Side-chain replacements in a minibinder for an SRPBCC family protein

The target was an SRPBCC family protein from Chloroflexota, possibly a single domain of a longer chain.

Target sequence: MKTATFTYDIHATCPREKAQKMLSEFSQHSQIHPLIMKVETAPPPPDVLRRYWITDRLKWGIFTFNIRYRADILRVSDEEILTEACQSPRTTVRNHTTLSESGGETHIHVEMTLTAPDLLFDYAFSQAQTAHLEMARRIKTTLENPKI

The starting design, an 80-residue minibinder, had this sequence: SFSLKSYGVSKRALYLFLSNFPPKVREKLLEFLEKEEKGEVDEENLTEEEKEAKEILEFIYEPLAFGTADAFPFYLAYKQ

Modelled complex:
Amino acid sequence: MKTATFTYDIHATCPREKAQKMLSEFSQHSQIHPLIMKVETAPPPPDVLRRYWITDRLKWGIFTFNIRYRADILRVSDEEILTEACQSPRTTVRNHTTLSESGGETHIHVEMTLTAPDLLFDYAFSQAQTAHLEMARRIKTTLENPKI
Amino acid sequence: SFSLKSYGVSKRALYLFLSNFPPKVREKLLEFLEKEEKGEVDEENLTEEEKEAKEILEFIYEPLAFGTADAFPFYLAYKQ
Repeated sequence: MKTATFTYDIHATCPREKAQKMLSEFSQHSQIHPLIMKVETAPPPPDVLRRYWITDRLKWGIFTFNIRYRADILRVSDEEILTEACQSPRTTVRNHTTLSESGGETHIHVEMTLTAPDLLFDYAFSQAQTAHLEMARRIKTTLENPKI
Repeated sequence: SFSLKSYGVSKRALYLFLSNFPPKVREKLLEFLEKEEKGEVDEENLTEEEKEAKEILEFIYEPLAFGTADAFPFYLAYKQ
């Protein structure tokens, strides 16, 4: 098993509360994640604030199939969001997001921690960095849309 | 024990699917499959690399056989 962290930052012209709500409510993730087909809530265990099961449609070369994974909200405050997503085999992504506001701009700082099997790790980590840079652009665009 | 025939997956479909993996990953998975077909894998004394290869292969056969999966390697990291 290997574990590593990467970080990125988003600067969005929006109130902090708007960013906090969007990032902590997975029902809005279809605005920033086009693959999501379904989001289902589930009863959380005691250490989890909210538990979701997410179904995406995945294209992998010429193959198309549905994939279902667990996503948990672990901690939420005005300035902090901690989430963890899990899938087999033994892969987790922990997202630690902090929010601050200055001069009408919200700064979103994200620390992504990936844990995965050794053979998968280098590819998974590289793919995670690429995917989250694109997601960061979609988050910024969505937050800066005045109709949201 | 692990086998392609246990899931009804053709060798061609498996190799085409594995062609989407990075060469390093693909080569390790194929090495394990070849050893298993030759009977050269000691199922009672798997190396750590062999355990990992077997685990990964078991999770990719489900989507190939059934068109649906509860898991897929790389998905949480997957983009385009």

The site on the target included strands bearing Trp60, Phe63, Phe65 and Asn66, a loop running through Ser88, Pro89 and Arg90, and a helical stretch bearing Leu119, Leu120 and Tyr123. All structures and binding effects here were model predictions, and experiments might show something different. Each candidate was made from the best design so far, the incumbent, and compared with it.

The first candidate carried Asp70→Glu, in a binder loop where the aspartate only grazed target Arg68. Predicted binding of the mutant was preserved, and the incumbent stayed. Glutamate brushed target Arg68 and Tyr69, so the longer side chain apparently kept the charge without finding a firm partner.

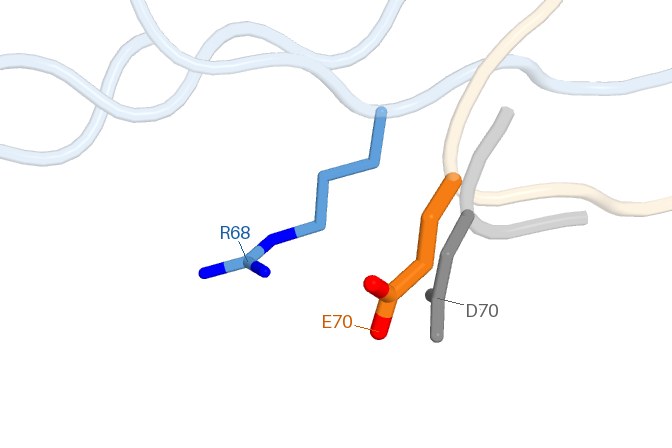
Asp70→Glu beside target Arg68, with the old side chain gray, the new one orange and target residues blue. Here and below, any dashes link polar atoms that lie close in one sampled model; the description keeps to bonds found in a majority of the models.

The next candidate combined Leu29→Lys, Leu64→Ile and Pro73→Arg. The original residues rested against target Leu119, Phe63 and Pro89, respectively. Against the incumbent, the combination was predicted to lose heavily on binding. The model could not place it reliably on the target. Putting charges at nonpolar contacts may have been costly, but no single replacement could be blamed.

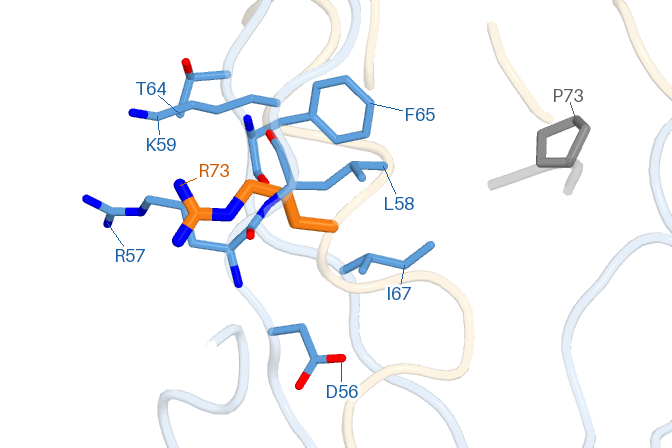
Pro73→Arg laid onto the earlier design's pose, near target Asp56, Leu58, Phe65 and Ile67.

Asn20→Val changed a residue in the binder's first helix that lay against target Trp60. The change decreased predicted affinity and left the binding mode uncertain. Valine branches at its β-carbon and lacks a polar amide, so it may have suited the helix or the neighboring tryptophan less well.

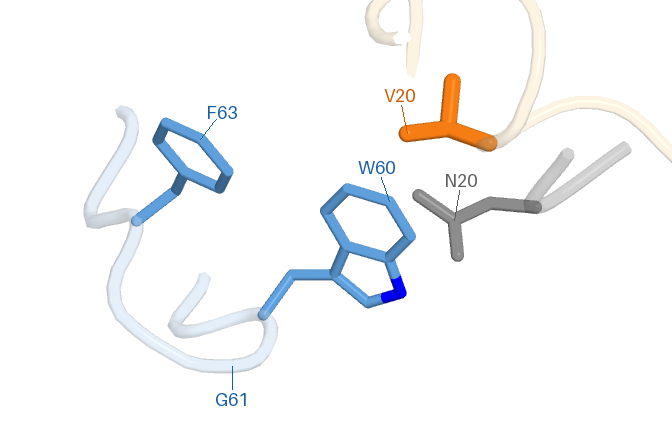
Asn20→Val near target Trp60, Gly61 and Phe63.

Ile56→Tyr altered the third helix, where isoleucine met target Leu119 and Leu120. Per the model, binding moved sharply downward, and no dependable pose emerged. A large ring tipped with a hydroxyl was probably a poor fit for this aliphatic patch.

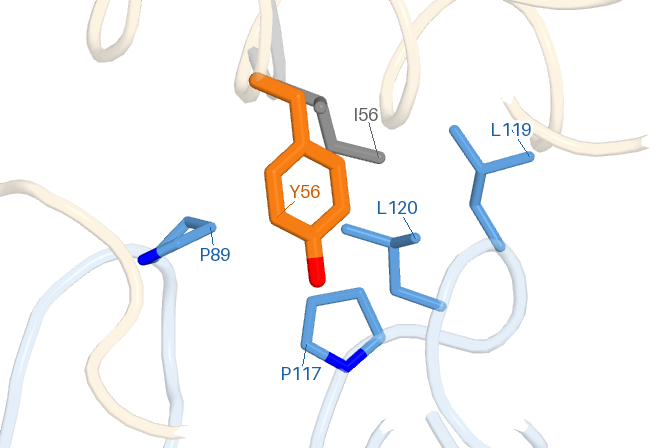
Ile56→Tyr among target Pro89, Pro117, Leu119 and Leu120.

Ala71→Lys lengthened a loop residue that sat against target Ser88. Once it was made, the predicted interaction remained about that of the incumbent, which was retained. Lysine made only glancing contact with Ser88, suggesting that its flexible chain could be accommodated without contributing much.

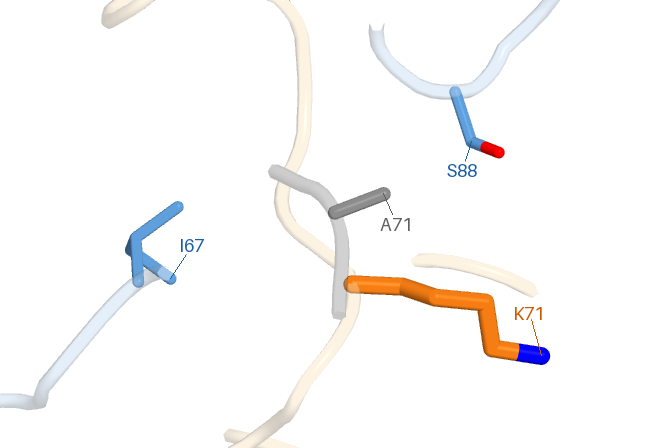
Ala71→Lys near target Ile67 and Ser88.

Phe17→Thr replaced a ring in the first helix that contacted target Trp60 and Phe63. In silico, it lowered affinity, and the complex could not be modelled with confidence. A small polar residue presumably could not supply the broad surface that phenylalanine offered these aromatic partners.

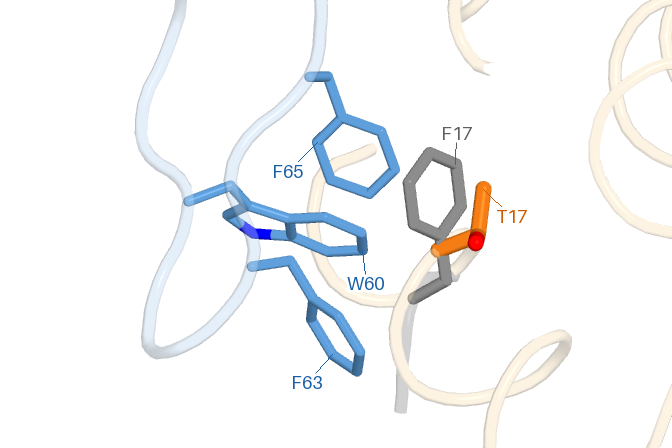
Phe17→Thr beside target Trp60, Phe63 and Phe65.

Ile56→Asn returned to the isoleucine facing target Leu119 and Leu120. The mutant showed diminished binding in the prediction, with no settled pose. An amide gains little from leucine neighbors in return for shedding water. Together with the tyrosine result, this suggested a need for a nonpolar side chain of moderate size.

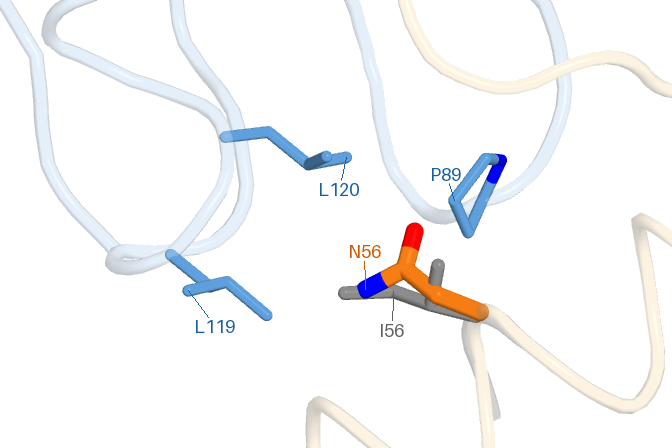
Ile56→Asn near target Pro89, Leu119 and Leu120.

Glu52→Gly removed a third-helix side chain that touched target Pro117 and Asp118 and hydrogen-bonded to the backbone of Asp118 and Leu119, although it lay close to the like charge of Asp118. This candidate likely lost to the incumbent on binding, and its placement was unresolved. The hydrogen bonds may have outweighed the repulsion, and glycine may also have loosened the helix.

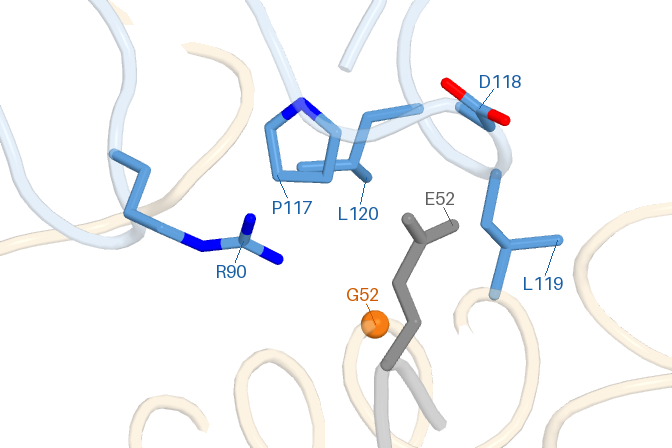
Glu52→Gly near target Arg90, Pro117, Asp118, Leu119 and Leu120.

Phe17→Trp, Asn20→Phe and Ile56→Met were made together. Phe17 had contacted target Trp60 and Phe63, Asn20 had adjoined Trp60, and Ile56 had met Leu119 and Leu120. The changes greatly decreased predicted affinity, leaving no trustworthy pose. Enlarging residues on neighboring helical turns could have crowded Trp60, although the methionine's share was unknown.

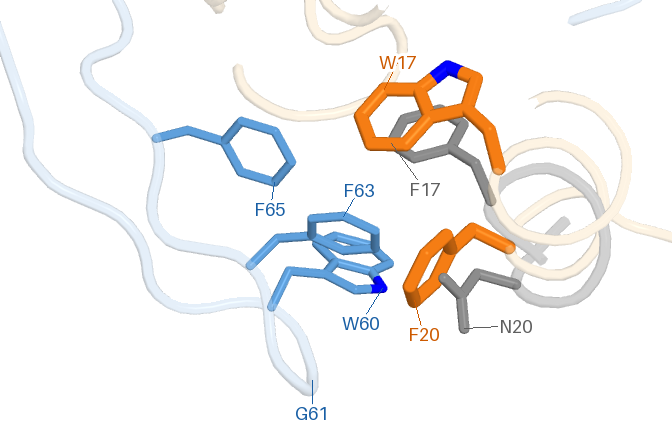
Asn20→Phe and Phe17→Trp beside target Trp60, Gly61, Phe63 and Phe65.

Another candidate joined Phe17→Tyr, Glu55→Asp and Phe74→Val. Phe17 lay against target Trp60 and Phe63, Glu55 touched Pro89 and formed a salt bridge with Arg90, and Phe74 nestled among Trp60, Leu120 and Tyr123. Modelled binding moved downward, and the pose was uncertain. The added hydroxyl, the shortened acid and the missing ring were all plausible causes that could not be separated.

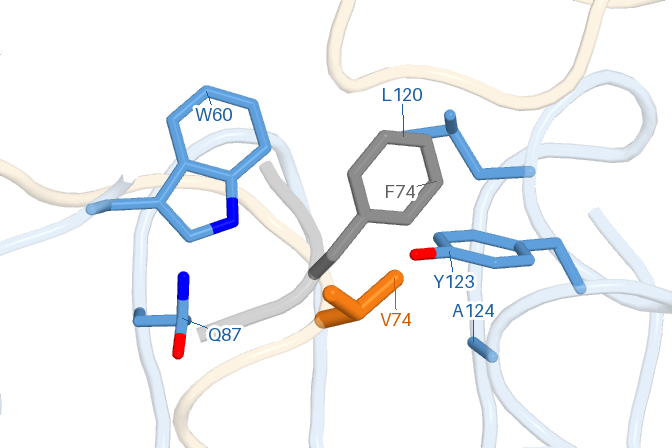
Phe74→Val among target Trp60, Gln87, Leu120, Tyr123 and Ala124.

Pro63→Val changed a third-helix residue that leaned on target Phe65. With it in place, the predicted interaction was strengthened, and this candidate became the incumbent. Valine kept the Phe65 contact while the pose shifted. Binder Gly67 and Thr68 gained hydrogen bonds to the backbone of target Asn66, and binder Phe72 gained a backbone hydrogen bond with Ser88. Meanwhile, binder Phe59 left Ser88 and Pro89, and Phe72 left Leu58. Removing proline's ring constraint and restoring a backbone NH may have let the helix and following loop settle better against the target.

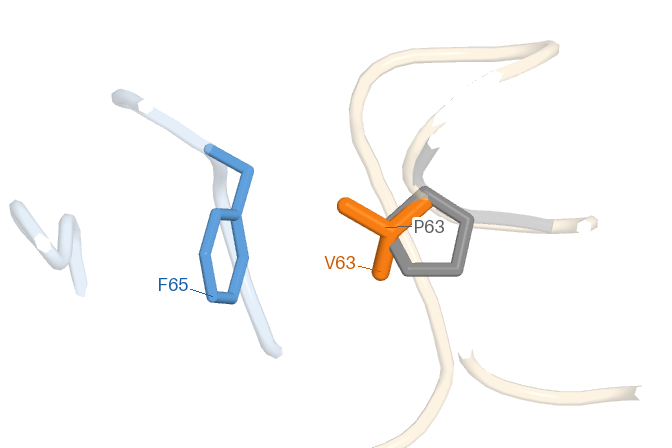
Pro63→Val beside target Phe65.

Lys28→Gln, Glu55→Arg and Ala69→Val came next. Lys28 touched target Leu119, Glu55 lay against Pro89 and paired with Arg90, and the backbone of Ala69 hydrogen-bonded to that of Asn66 and Arg68. The set was expected to lower affinity greatly, and no reliable complex was obtained. Turning a salt bridge into a meeting of positive charges was a likely liability, though it was not tested alone.

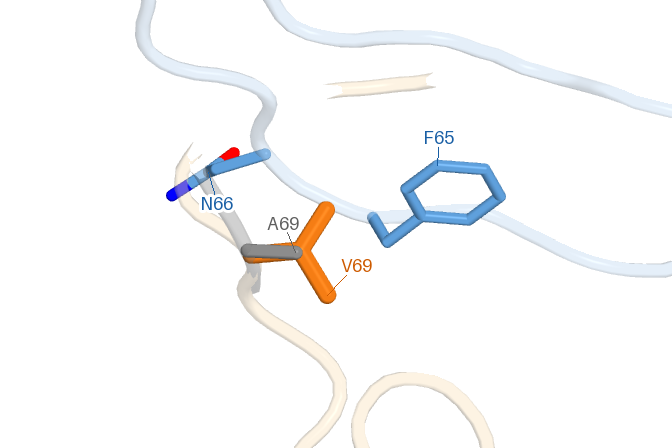
Ala69→Val near target Phe65 and Asn66.

Gly67→Lys added a side chain to a loop residue whose backbone hydrogen-bonded to target Asn66. The mutant's predicted binding was essentially preserved, and the incumbent stood. Lysine had no consistent contact with the target. Elsewhere, binder Tyr75 gained a backbone hydrogen bond to target Gln87, while binder Glu52 and Phe72 lost contact with Leu119 and Pro89, respectively. The glycine's hydrogen bond therefore seemed dispensable or readily offset.

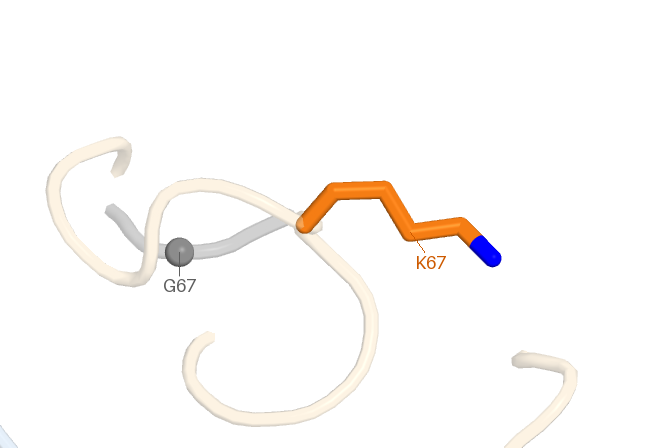
Gly67→Lys, with the old binder laid onto the new pose and no target residue close enough to be drawn.

Val25→Ile enlarged a second-helix residue that touched target Leu119. It likely tied with the incumbent on binding and was not adopted. Isoleucine reached target Leu120 as well, and binder Phe74, Tyr75 and Leu76 picked up nonpolar contacts, but Phe72 lost its backbone hydrogen bond with target Ser88. These changes may have cancelled out.

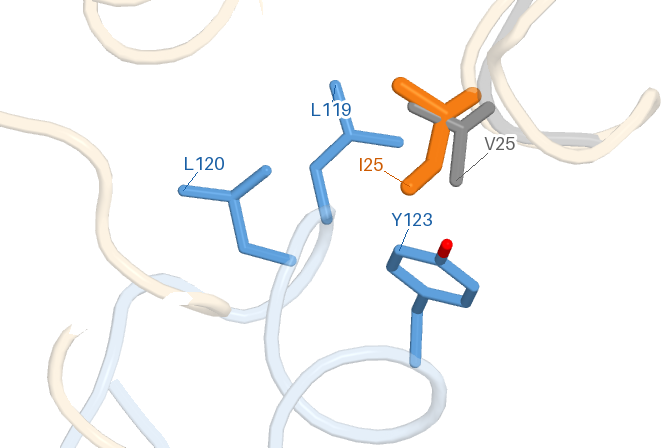
Val25→Ile near target Leu119, Leu120 and Tyr123.

Val25→Ile was then combined with Lys51→Arg and Ala71→Gly. Val25 touched target Leu119, Lys51 in the third helix had no regular partner, and Ala71 now lay against Ile67 and made a backbone hydrogen bond with Arg68. The combination increased predicted affinity, and all three replacements entered the incumbent. Ile25 spanned target Leu119, Leu120 and Tyr123, while Gly71 kept the backbone bond and binder Phe72 took up contact with Ile67. Arg51 lay against target Arg90 despite their like charges, and binder Glu48 formed a new salt bridge with Arg90. Since Val25→Ile alone had tied, the gain probably required at least one of the other replacements, perhaps through loop flexibility or rearranged charges.

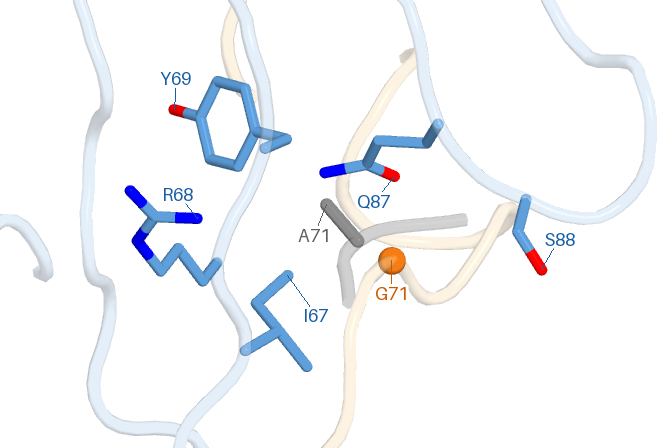
Ala71→Gly near target Ile67, Arg68, Tyr69, Gln87 and Ser88.

Phe17→Val removed the ring that by now contacted target Trp60, Phe63 and Phe65. According to the model, binding moved downward. Valine merely skimmed Trp60, and binder Asn20 and Phe72 lost hydrogen bonds, although Asp70 gained a salt bridge with target Arg68. As both valine and threonine fell short, nonpolar character alone seemed insufficient without phenylalanine's reach.

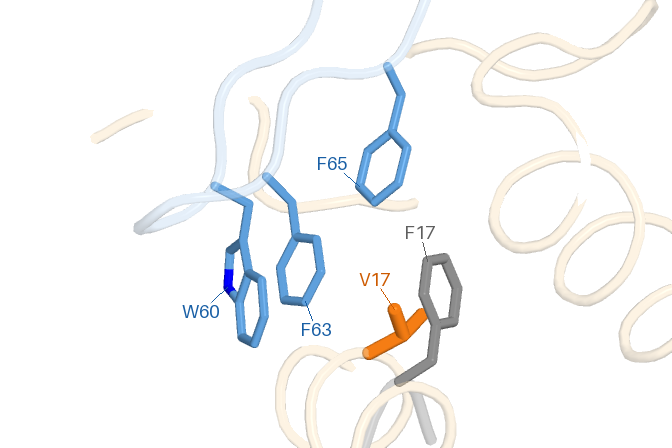
Phe17→Val beside target Trp60, Phe63 and Phe65.

Phe59→Ile changed a third-helix residue that had come to rest against target Ile67. Once it was made, the modelled interaction was strengthened, giving a new incumbent. Isoleucine lay against target Ser88 and Pro89 instead. Binder Phe17 and Asp70 gained backbone hydrogen bonds to Trp60 and Ser88, respectively, and Phe74 reached Ala124, while Asn20 and Gly71 lost hydrogen bonds. The more compact side chain probably fitted the target's loop better and let its neighbors adjust.

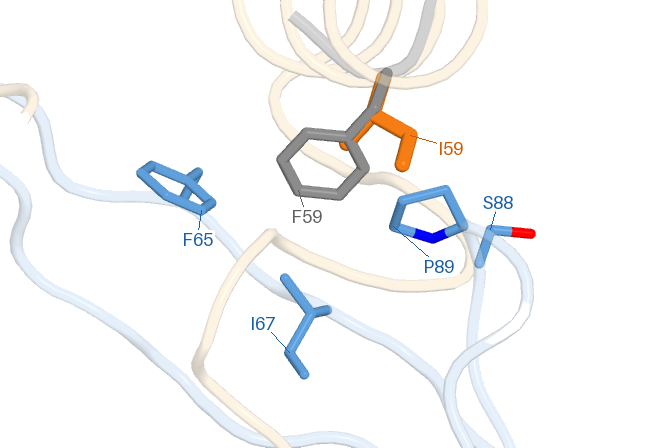
Phe59→Ile among target Phe65, Ile67, Ser88 and Pro89.

Glu52→Lys, Glu55→Met and Lys79→Tyr were introduced together. Glu52 hydrogen-bonded to the backbone of target Asp118 and Leu119, Glu55 paired with Arg90, and Lys79 in the fourth helix touched His33 and Ile36 and paired with Asp56. In silico, affinity fell steeply. Lys52 only brushed target Asp118, Met55 lay against Pro89 and Pro117, and Tyr79 met His33 and Pro34. The original hydrogen bonds and salt bridges were gone, as was the bridge from binder Glu48 to Arg90. The new contacts apparently could not compensate, though the loss belonged to the set as a whole.

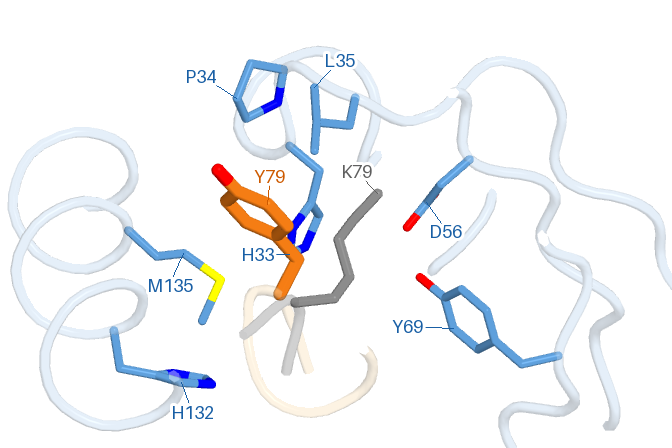
Lys79→Tyr near target His33, Pro34, Leu35, Asp56, Tyr69, His132 and Met135.

Leu64→Lys altered the third-helix leucine that lay against target Phe63. Predicted binding of the mutant was greatly diminished. Lysine found no lasting partner, binder Leu16 and Leu76 lost contact with target Ile62 and Thr91, and Phe17 lost its hydrogen bond to Trp60. A charge probably could not substitute for leucine at this hydrophobic patch, and the disturbance appeared to spread.

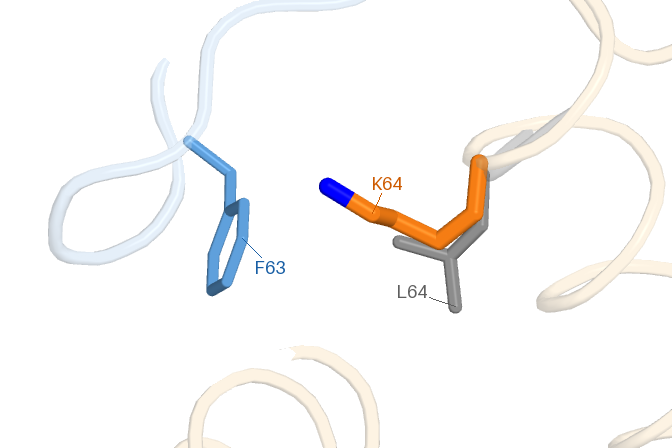
Leu64→Lys beside target Phe63.

The best design overall was thus the Phe59→Ile candidate, which also carried Pro63→Val, Val25→Ile, Lys51→Arg and Ala71→Gly. It was predicted to bind far better than the starting design, and its interface was modelled with confidence.

Final sequence: SFSLKSYGVSKRALYLFLSNFPPKIREKLLEFLEKEEKGEVDEENLTEEEREAKEILEIIYEVLAFGTADGFPFYLAYKQ

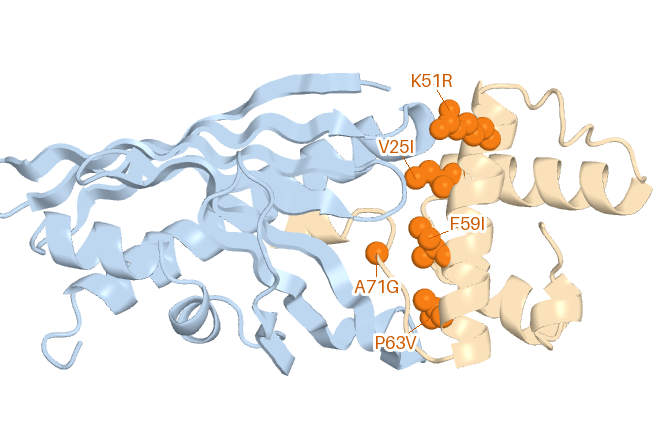
The whole final complex, with the target pale blue, the binder pale orange and side chains that differ from the start as orange spheres.

The predictions favored a binder that covered the target's hydrophobic patches with closely sized side chains. Target Trp60, Phe63 and Phe65 were best served by phenylalanine at binder position 17, valine in place of proline at 63 and leucine at 64, with asparagine kept at 20. Target Leu119 and Leu120 suited isoleucine at 56, and Ser88 and Pro89 suited isoleucine at 59. Binder Phe72, Phe74, Tyr75 and Leu76 also lay across the site, although none was tested alone.

Around this core, the predictions favored keeping Glu52 for its hydrogen bonds to the target backbone. Evidence from combined replacements also supported Glu55 opposite target Arg90, Lys79 opposite target Asp56, and the trio of Ile25, Arg51 and Gly71. Binder loop positions 67, 70 and 71 tolerated the single replacements tried, with no predicted gain. The changes to avoid were shrinking Phe17, putting valine at 20, placing a bulky or polar residue at 56, charging position 64, and stripping away the side chains that made the hydrogen bonds and salt bridges.